# Mutations in a minibinder against a GP46 family protein from Chromobacteriaceae

Target sequence: MDAFISPQTRDYDGTQVTSLENAVYLRLTTPRGSLWHDPTLGSRLHLLAREKDVARVRRLGEEYVREALQPLLDDGRALSLEVFGIRLERGFIAVYAQLTDANGNAVPLNAWVPVS

Starting minibinder: SIAQIEFIIQHYATNVAEDADDLDGKIDAGESQEVKDEIIRPIDRKLGRSEKHMRNNPGIAPGLRERVAQLRQRFEALLRRINQ

Backbone model:
């Protein structure tokens, strides 16, 4: 199962990645607190790197994903967020989710977030 | 689409069933409220989201509606045990 979150621009025949998807990628992959100019930007997913309880990884990972993406919901760039799965792999967390953008379109999110 | 929404609800129901089992065990073990709340919050959210999806989509399979209703009843019973 391949992750599909990457920066892309709309193209004549290519797969498109919107500015929303780029914002998601940034917010999931930046460790929260690591940017001095915006310490609340990012996610706490890195805190799960050594968690061995699979159910706890899922529960906290979903909470941390929602925390990281909440500003997109708050400012209206996304209308809703559904998280389908969180799985800790060696050195990354796999995130499977779907946003609904401001136009009501589903935006699937499949991200591999480095956490080591 | 209805199929995507049913997929989401099925995922949530599976997670809720597993988490309800875990919560049941934490209650029996006398774990702290903080430990139980970590399990309660995602159950509450997923049941609420599932129920909203079903309200917005009348075509959702009746068996799935019944499964979500049963999980809601189980969750409420667990909460009553905690609050006694």
């Amino acid at each position: 199962m391949d992750a599909f979150i990457s920066p892309q621009t709309r193209d004549y025949d290519g797969t498109q990645v919107t500015s929303l998807e780029n914002a998601v990628y940034l917010r999931l992959t930046t460790p929260r607190g690591s940017l001095w100019h915006d310490p609340t930007l990012g996610s706490r997913l890195h805190l799960l790197a050594r968690e061995k309880d699979v159910a706890r990884v899922r529960r906290l990972g979903e909470e941390y994903v929602r925390e990281a993406l909440q500003p997109l919901l708050d400012d209206g760039r996304a209308l809703s967020l559904e998280v389908f799965g969180i799985r800790l792999e060696r050195g990354f967390i796999a995130v499977y989710a779907q946003l609904t953008d401001a136009n009501g379109n589903a935006v699937p999110l499949n991200a591999w977030v480095p956490v080591s | 689409s209805i199929a995507q929404i049913e997929f989401i609800i099925q995922h949530y129901a599976t997670n809720v069933a597993e988490d309800a089992d875990d919560l049941d065990g934490k209650i029996d073990a006398g774990e702290s409220q903080e430990v139980k709340d970590e399990i309660i919050r995602p159950i509450d959210r997923k049941l609420g989201r599932s129920e909203k999806h079903m309200r917005n989509n009348p075509g959702i399979a009746p068996g799935l509606r019944e499964r979500v209703a049963q999980l809601r009843q189980r969750f409420e019973a667990l909460l009553r045990r905690i609050n006694q």

All structures were modelled, so every effect on binding is a prediction and not a measurement.

## T to S at position 14

Mutating T to S at position 14, in the binder's first helix, left predicted binding about the same. Neither side chain made steady contact with the target, and the starting design remained the current lead.

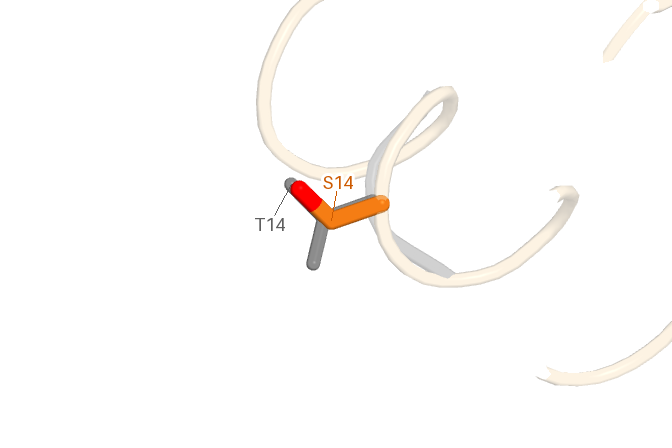
T to S at position 14, old side chain gray and new orange, with no target residue (otherwise blue) near enough to draw. In every panel, a dashed line is a polar contact in that particular model; the text counts only contacts that most of the models share.

## E to D at position 38

The candidate with E to D at position 38, in the second helix, was a poorer predicted binder. E38 had formed a salt bridge with target R56 and rested against target L60, whereas D38 only grazed target R56 and R59. The charge was unchanged, so the shorter side chain probably lacked the necessary reach.

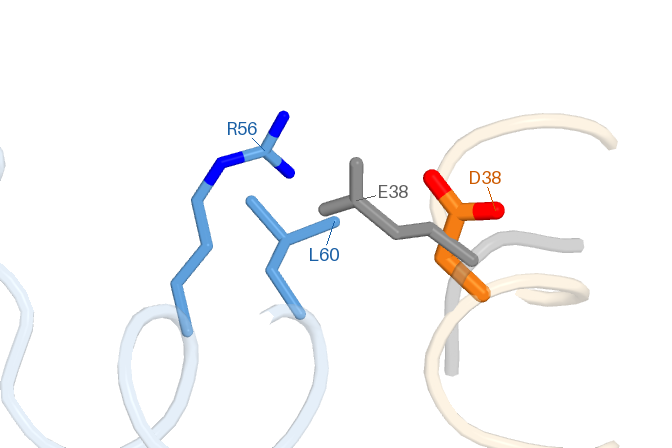
E to D at position 38, with target R56 and L60.

## Q to R at position 33

Changing Q to R at position 33 made little difference to the modelled interface. This second-helix site had no lasting target contact before or after, and the current lead was retained.

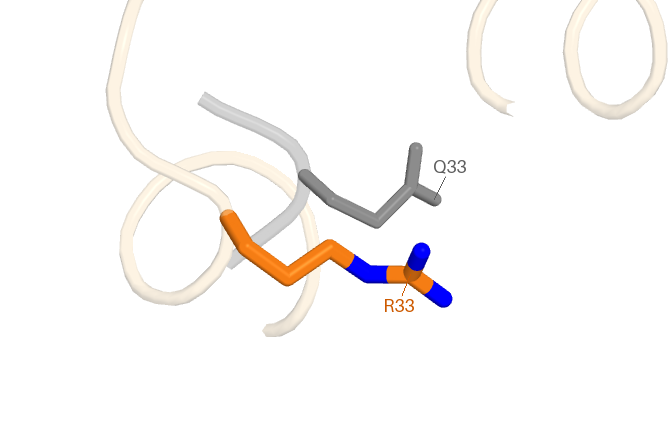
Q to R at position 33, with no target residue close enough to show.

## Y to F at position 12, R to Q at 41, R to I at 49

With Y to F at position 12, R to Q at 41 and R to I at 49, the modelled interface deteriorated. F12 lacked the hydroxyl for Y12's hydrogen bond to target E82, Q41 lost the salt bridge to target E63, and I49 only brushed target E82, formerly its position's charged partner. Polar pairing with these acids appeared to matter, although no single loss could be blamed.

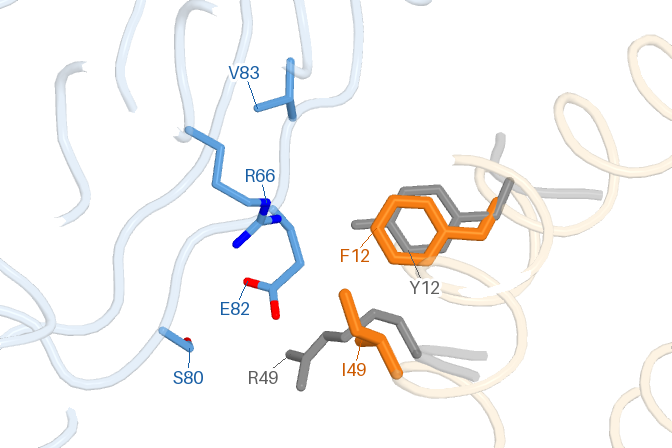
Y to F at position 12 and R to I at 49, with target R66, S80, E82 and V83.

## N to V at position 15, D to G at 19, R to H at 49

Combining N to V at position 15, D to G at 19 and R to H at 49 gave a far poorer predicted binder, with no reliable placement on the target. N15 had lain against target R58, D19 had bridged target R58 and R59, and R49 had paired with target E82. Glycine removed a central negative charge and may also have loosened the first helix.

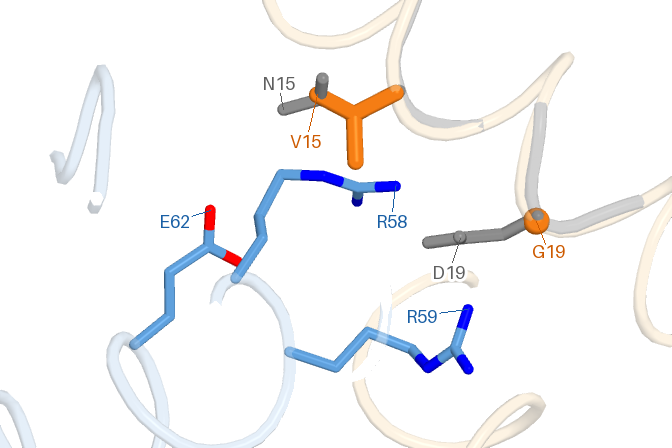
D to G at position 19 and N to V at 15, overlaid on the current lead's pose, with target R58, R59 and E62.

## N to Q at position 15, E to K at 38, I to V at 39

The modelled interface deteriorated sharply after N to Q at position 15, E to K at 38 and I to V at 39. The original residues had contacted the target's helical stretch from R56 to L60. No dependable pose emerged, but a lysine replacing the partner of target R56 plausibly turned attraction into repulsion.

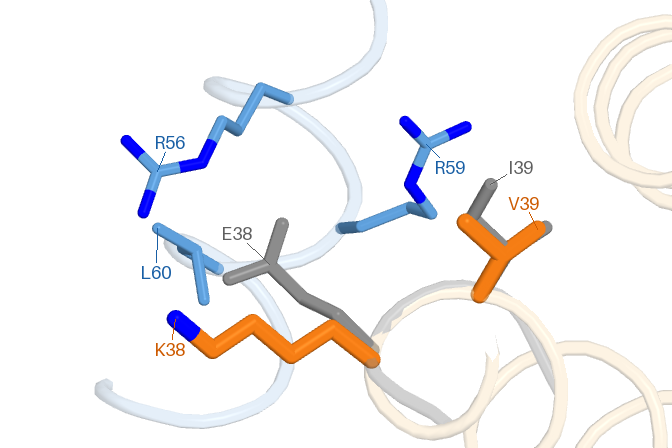
E to K at position 38 and I to V at 39, overlaid on the current lead's pose, with target R56, R59 and L60.

## N to M at position 15, E to K at 18, R to T at 45

A much poorer predicted binder resulted from N to M at position 15, E to K at 18 and R to T at 45. Its placement was uncertain. N15 and E18 had both engaged target R58, and R45 had leaned on target R66. Reversing the charge of the salt-bridging E18 was a likely contributor, though it was not tested alone.

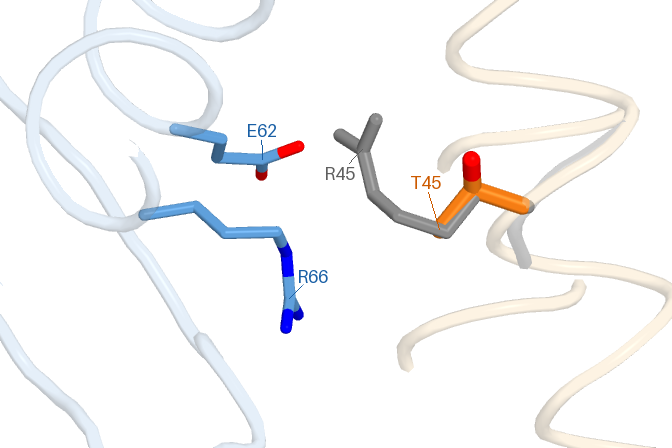
R to T at position 45, overlaid on the current lead's pose, with target E62 and R66.

## Y to H at position 12, N to R at 15, D to S at 19

Three first-helix mutations, Y to H at position 12, N to R at 15 and D to S at 19, made predicted binding far poorer and left the pose unresolved. They replaced a hydrogen-bond partner of target E82, added positive charge near target R58 and removed the acid bridging target R58 and R59. The helix probably no longer complemented that basic patch.

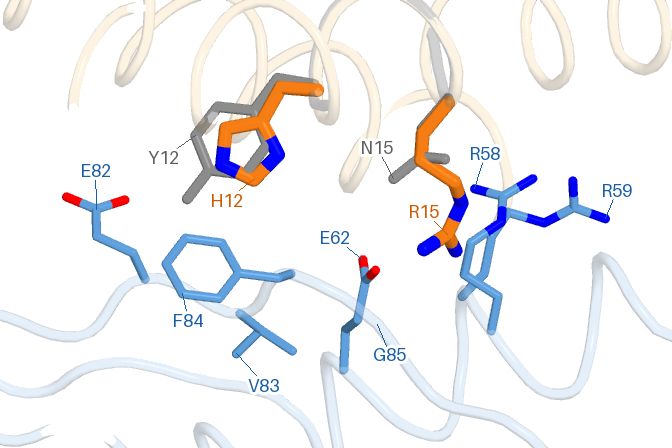
Y to H at position 12 and N to R at 15, overlaid on the current lead's pose, with target residues including R58, R59 and E82.

## D to A at position 22, K to L at 46, H to N at 53

After D to A at position 22, K to L at 46 and H to N at 53, the modelled interface deteriorated severely. D22 and K46 had formed salt bridges with target R59 and E62, respectively, and H53 had hydrogen-bonded to target E82. Losing both charges may explain why no convincing complex was obtained.

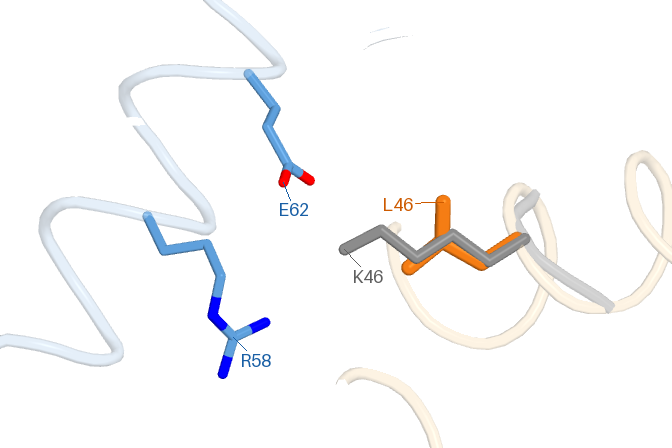
K to L at position 46, overlaid on the current lead's pose, with target R58 and E62.

## H to L at position 11, Q to R at 33, Q to E at 70

The candidate carrying H to L at position 11, Q to R at 33 and Q to E at 70 was a better predicted binder and became the current lead. L11 gave up a hydrogen bond to the backbone of target F84, while R33 and the third-helix E70 made no steady target contact. Elsewhere, binder K46 no longer crowded the like charge of target R58, and binder R49 traded its salt bridge with target E82 for packing. These mixed changes did not clearly explain the gain.

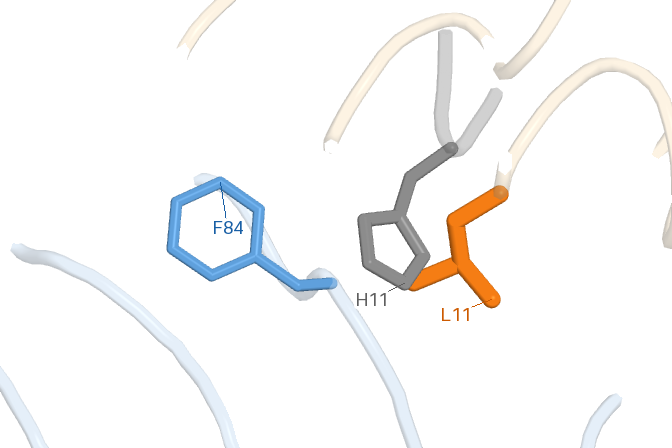
H to L at position 11, with target F84.

## R to Y at position 45, K to L at 46, E to K at 70

Predicted binding became much poorer with R to Y at position 45, K to L at 46 and E to K at 70, and the candidate could not be placed reliably. In the current lead, R45 and K46 both formed salt bridges with target E62, whereas E70 had no steady partner. Leaving that target acid unpaired was a possible cause.

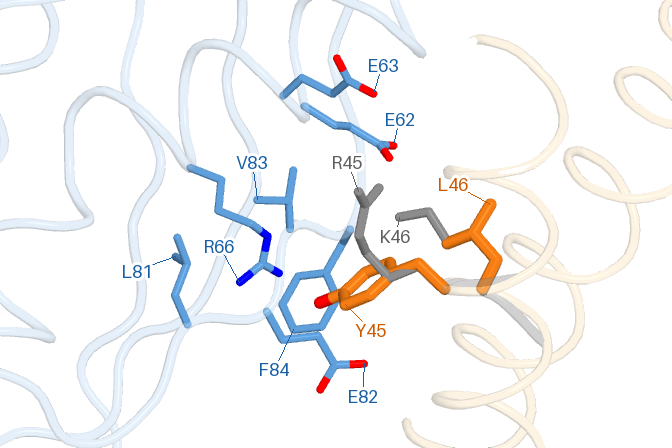
R to Y at position 45 and K to L at 46, overlaid on the current lead's pose, with target residues including E62, E63 and R66.

## D to W at position 19, E to Y at 38, R to K at 45

Mutating D to W at position 19, E to Y at 38 and R to K at 45 produced a far poorer predicted binder with no trustworthy pose. K45 preserved its position's charge, but bulky neutral rings replaced the acids paired with target R56, R58 and R59, probably spoiling both charge matching and fit.

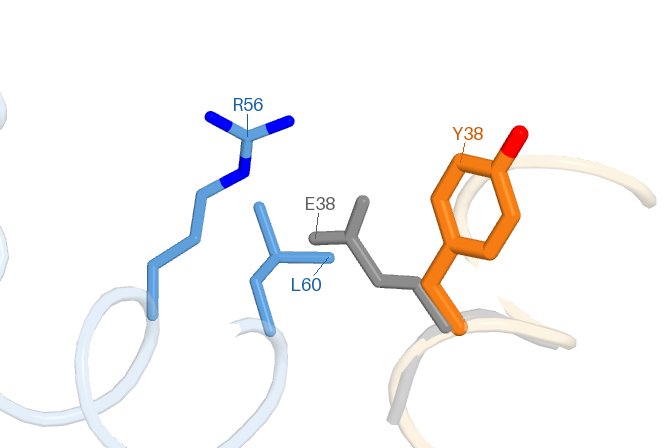
E to Y at position 38, overlaid on the current lead's pose, with target R56 and L60.

## R to Y at position 45

On its own, R to Y at position 45 improved the modelled interface and was carried forward. Y45 lost the salt bridge to target E62 but still lay against target R66, presumably keeping the packing without the repulsion. Binder R49 regained its salt bridge with target E82, although binder K46 again approached target R58. The earlier setback with Y45 therefore probably involved its companion mutations.

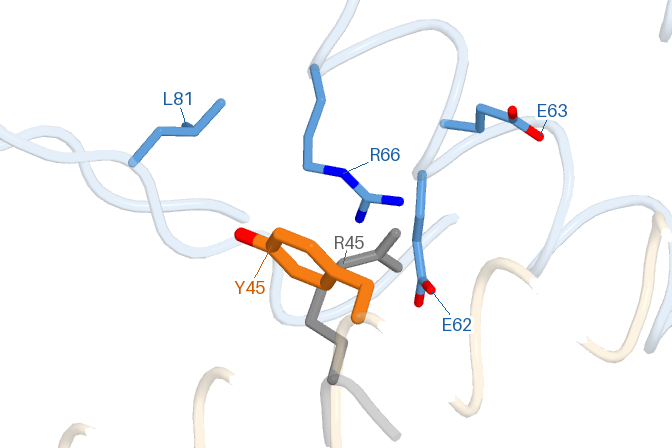
R to Y at position 45, with target E62, E63, R66 and L81.

## I to Y at position 8, I to W at 39, K to H at 46

The modelled interface deteriorated greatly with I to Y at position 8, I to W at 39 and K to H at 46. I8 had fitted against target E82 and F84, and I39 against target R59. Without a reliable pose, crowding by the larger rings and loss of K46's salt bridge to target E62 remained only possible explanations.

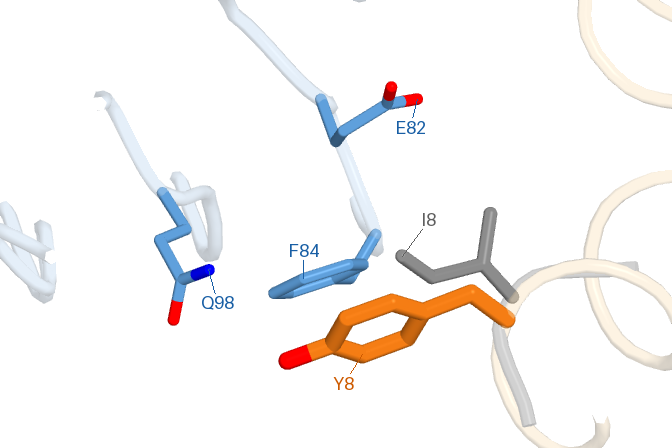
I to Y at position 8, overlaid on the current lead's pose, with target E82, F84 and Q98.

## D to S at position 28

Predicted binding was essentially unchanged by D to S at position 28, and the mutation was not kept. Neither residue at this first-helix site engaged the target consistently.

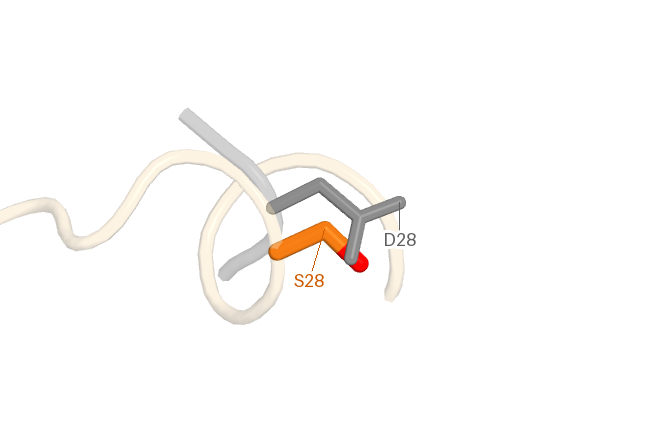
D to S at position 28, with no target residue near enough to appear.

## I to Q at position 8, I to Y at 39, Y to L at 45

Together, I to Q at position 8, I to Y at 39 and Y to L at 45 yielded a much poorer predicted binder of uncertain orientation. The replaced residues had nestled against target E82, F84, R59 and R66. No salt-bridging residue was removed, which suggested that side-chain shape and packing also mattered.

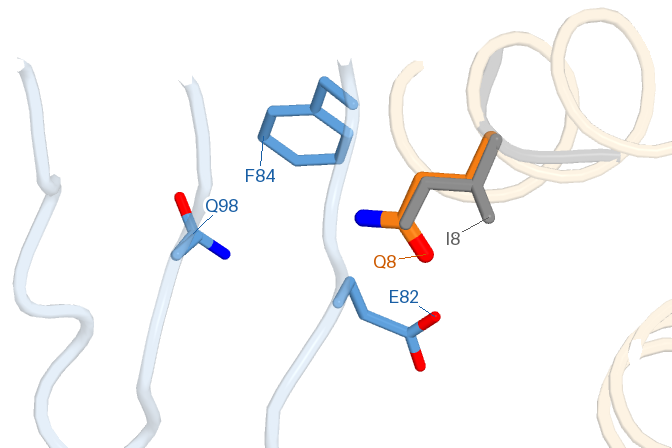
I to Q at position 8, overlaid on the current lead's pose, with target E82, F84 and Q98.

## F to N at position 7, Q to R at 10, I to V at 40

With F to N at position 7, Q to R at 10 and I to V at 40, the modelled interface improved, and all three mutations were kept. F7 had only skimmed target F84, and none of the new residues held a target contact, so direct contacts did not account for the gain.

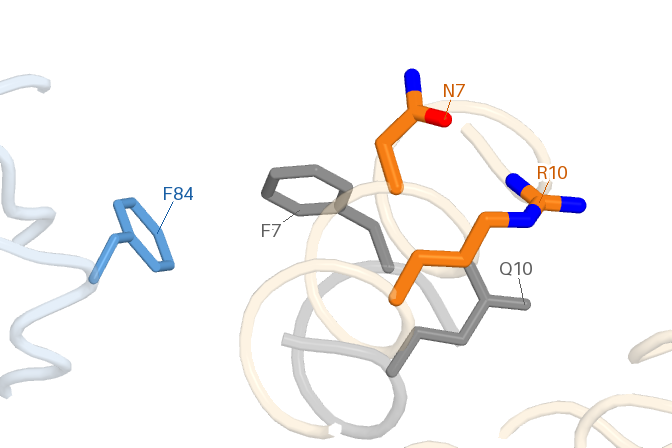
F to N at position 7 and Q to R at 10, with target F84.

## The resulting design and what the predictions favored

The best design overall was: SIAQIENIIRLYATNVAEDADDLDGKIDAGESREVKDEIVRPIDYKLGRSEKHMRNNPGIAPGLRERVAELRQRFEALLRRINQ

It carried N7, R10, L11, R33, V40, Y45 and E70 and was a far better predicted binder than the start. In its confidently modelled interface, binder Y12 and Y45 both hydrogen-bonded to the backbone of target V83.

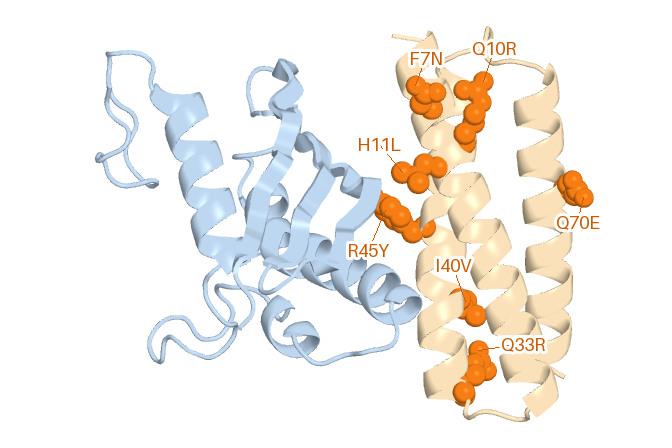
The final complex, target pale blue and binder pale orange, with side chains that differ from the start as orange spheres.

The predictions favored acids at binder positions 18, 19, 22 and 38 facing the target's helical R56, R58 and R59, with the longer glutamate at 38. Binder N15, I39 and P42 supplied packing in the same patch. Positive side chains at 41, 46 and 49 matched target E63, E62 and E82, respectively. Along the target strand, the models retained a hydrophobic binder I8 against target F84 and hydrogen bonds from binder Y12 and H53 to target E82. Beside target R66, they preferred tyrosine to arginine at position 45.

The predictions disfavored shortening E38, as well as combinations that removed or reversed paired charges or put large rings at 8, 19, 38 or 39. Among interface positions, only 38 and 45 were mutated alone, so the other preferences rested on modelled contacts and grouped mutations.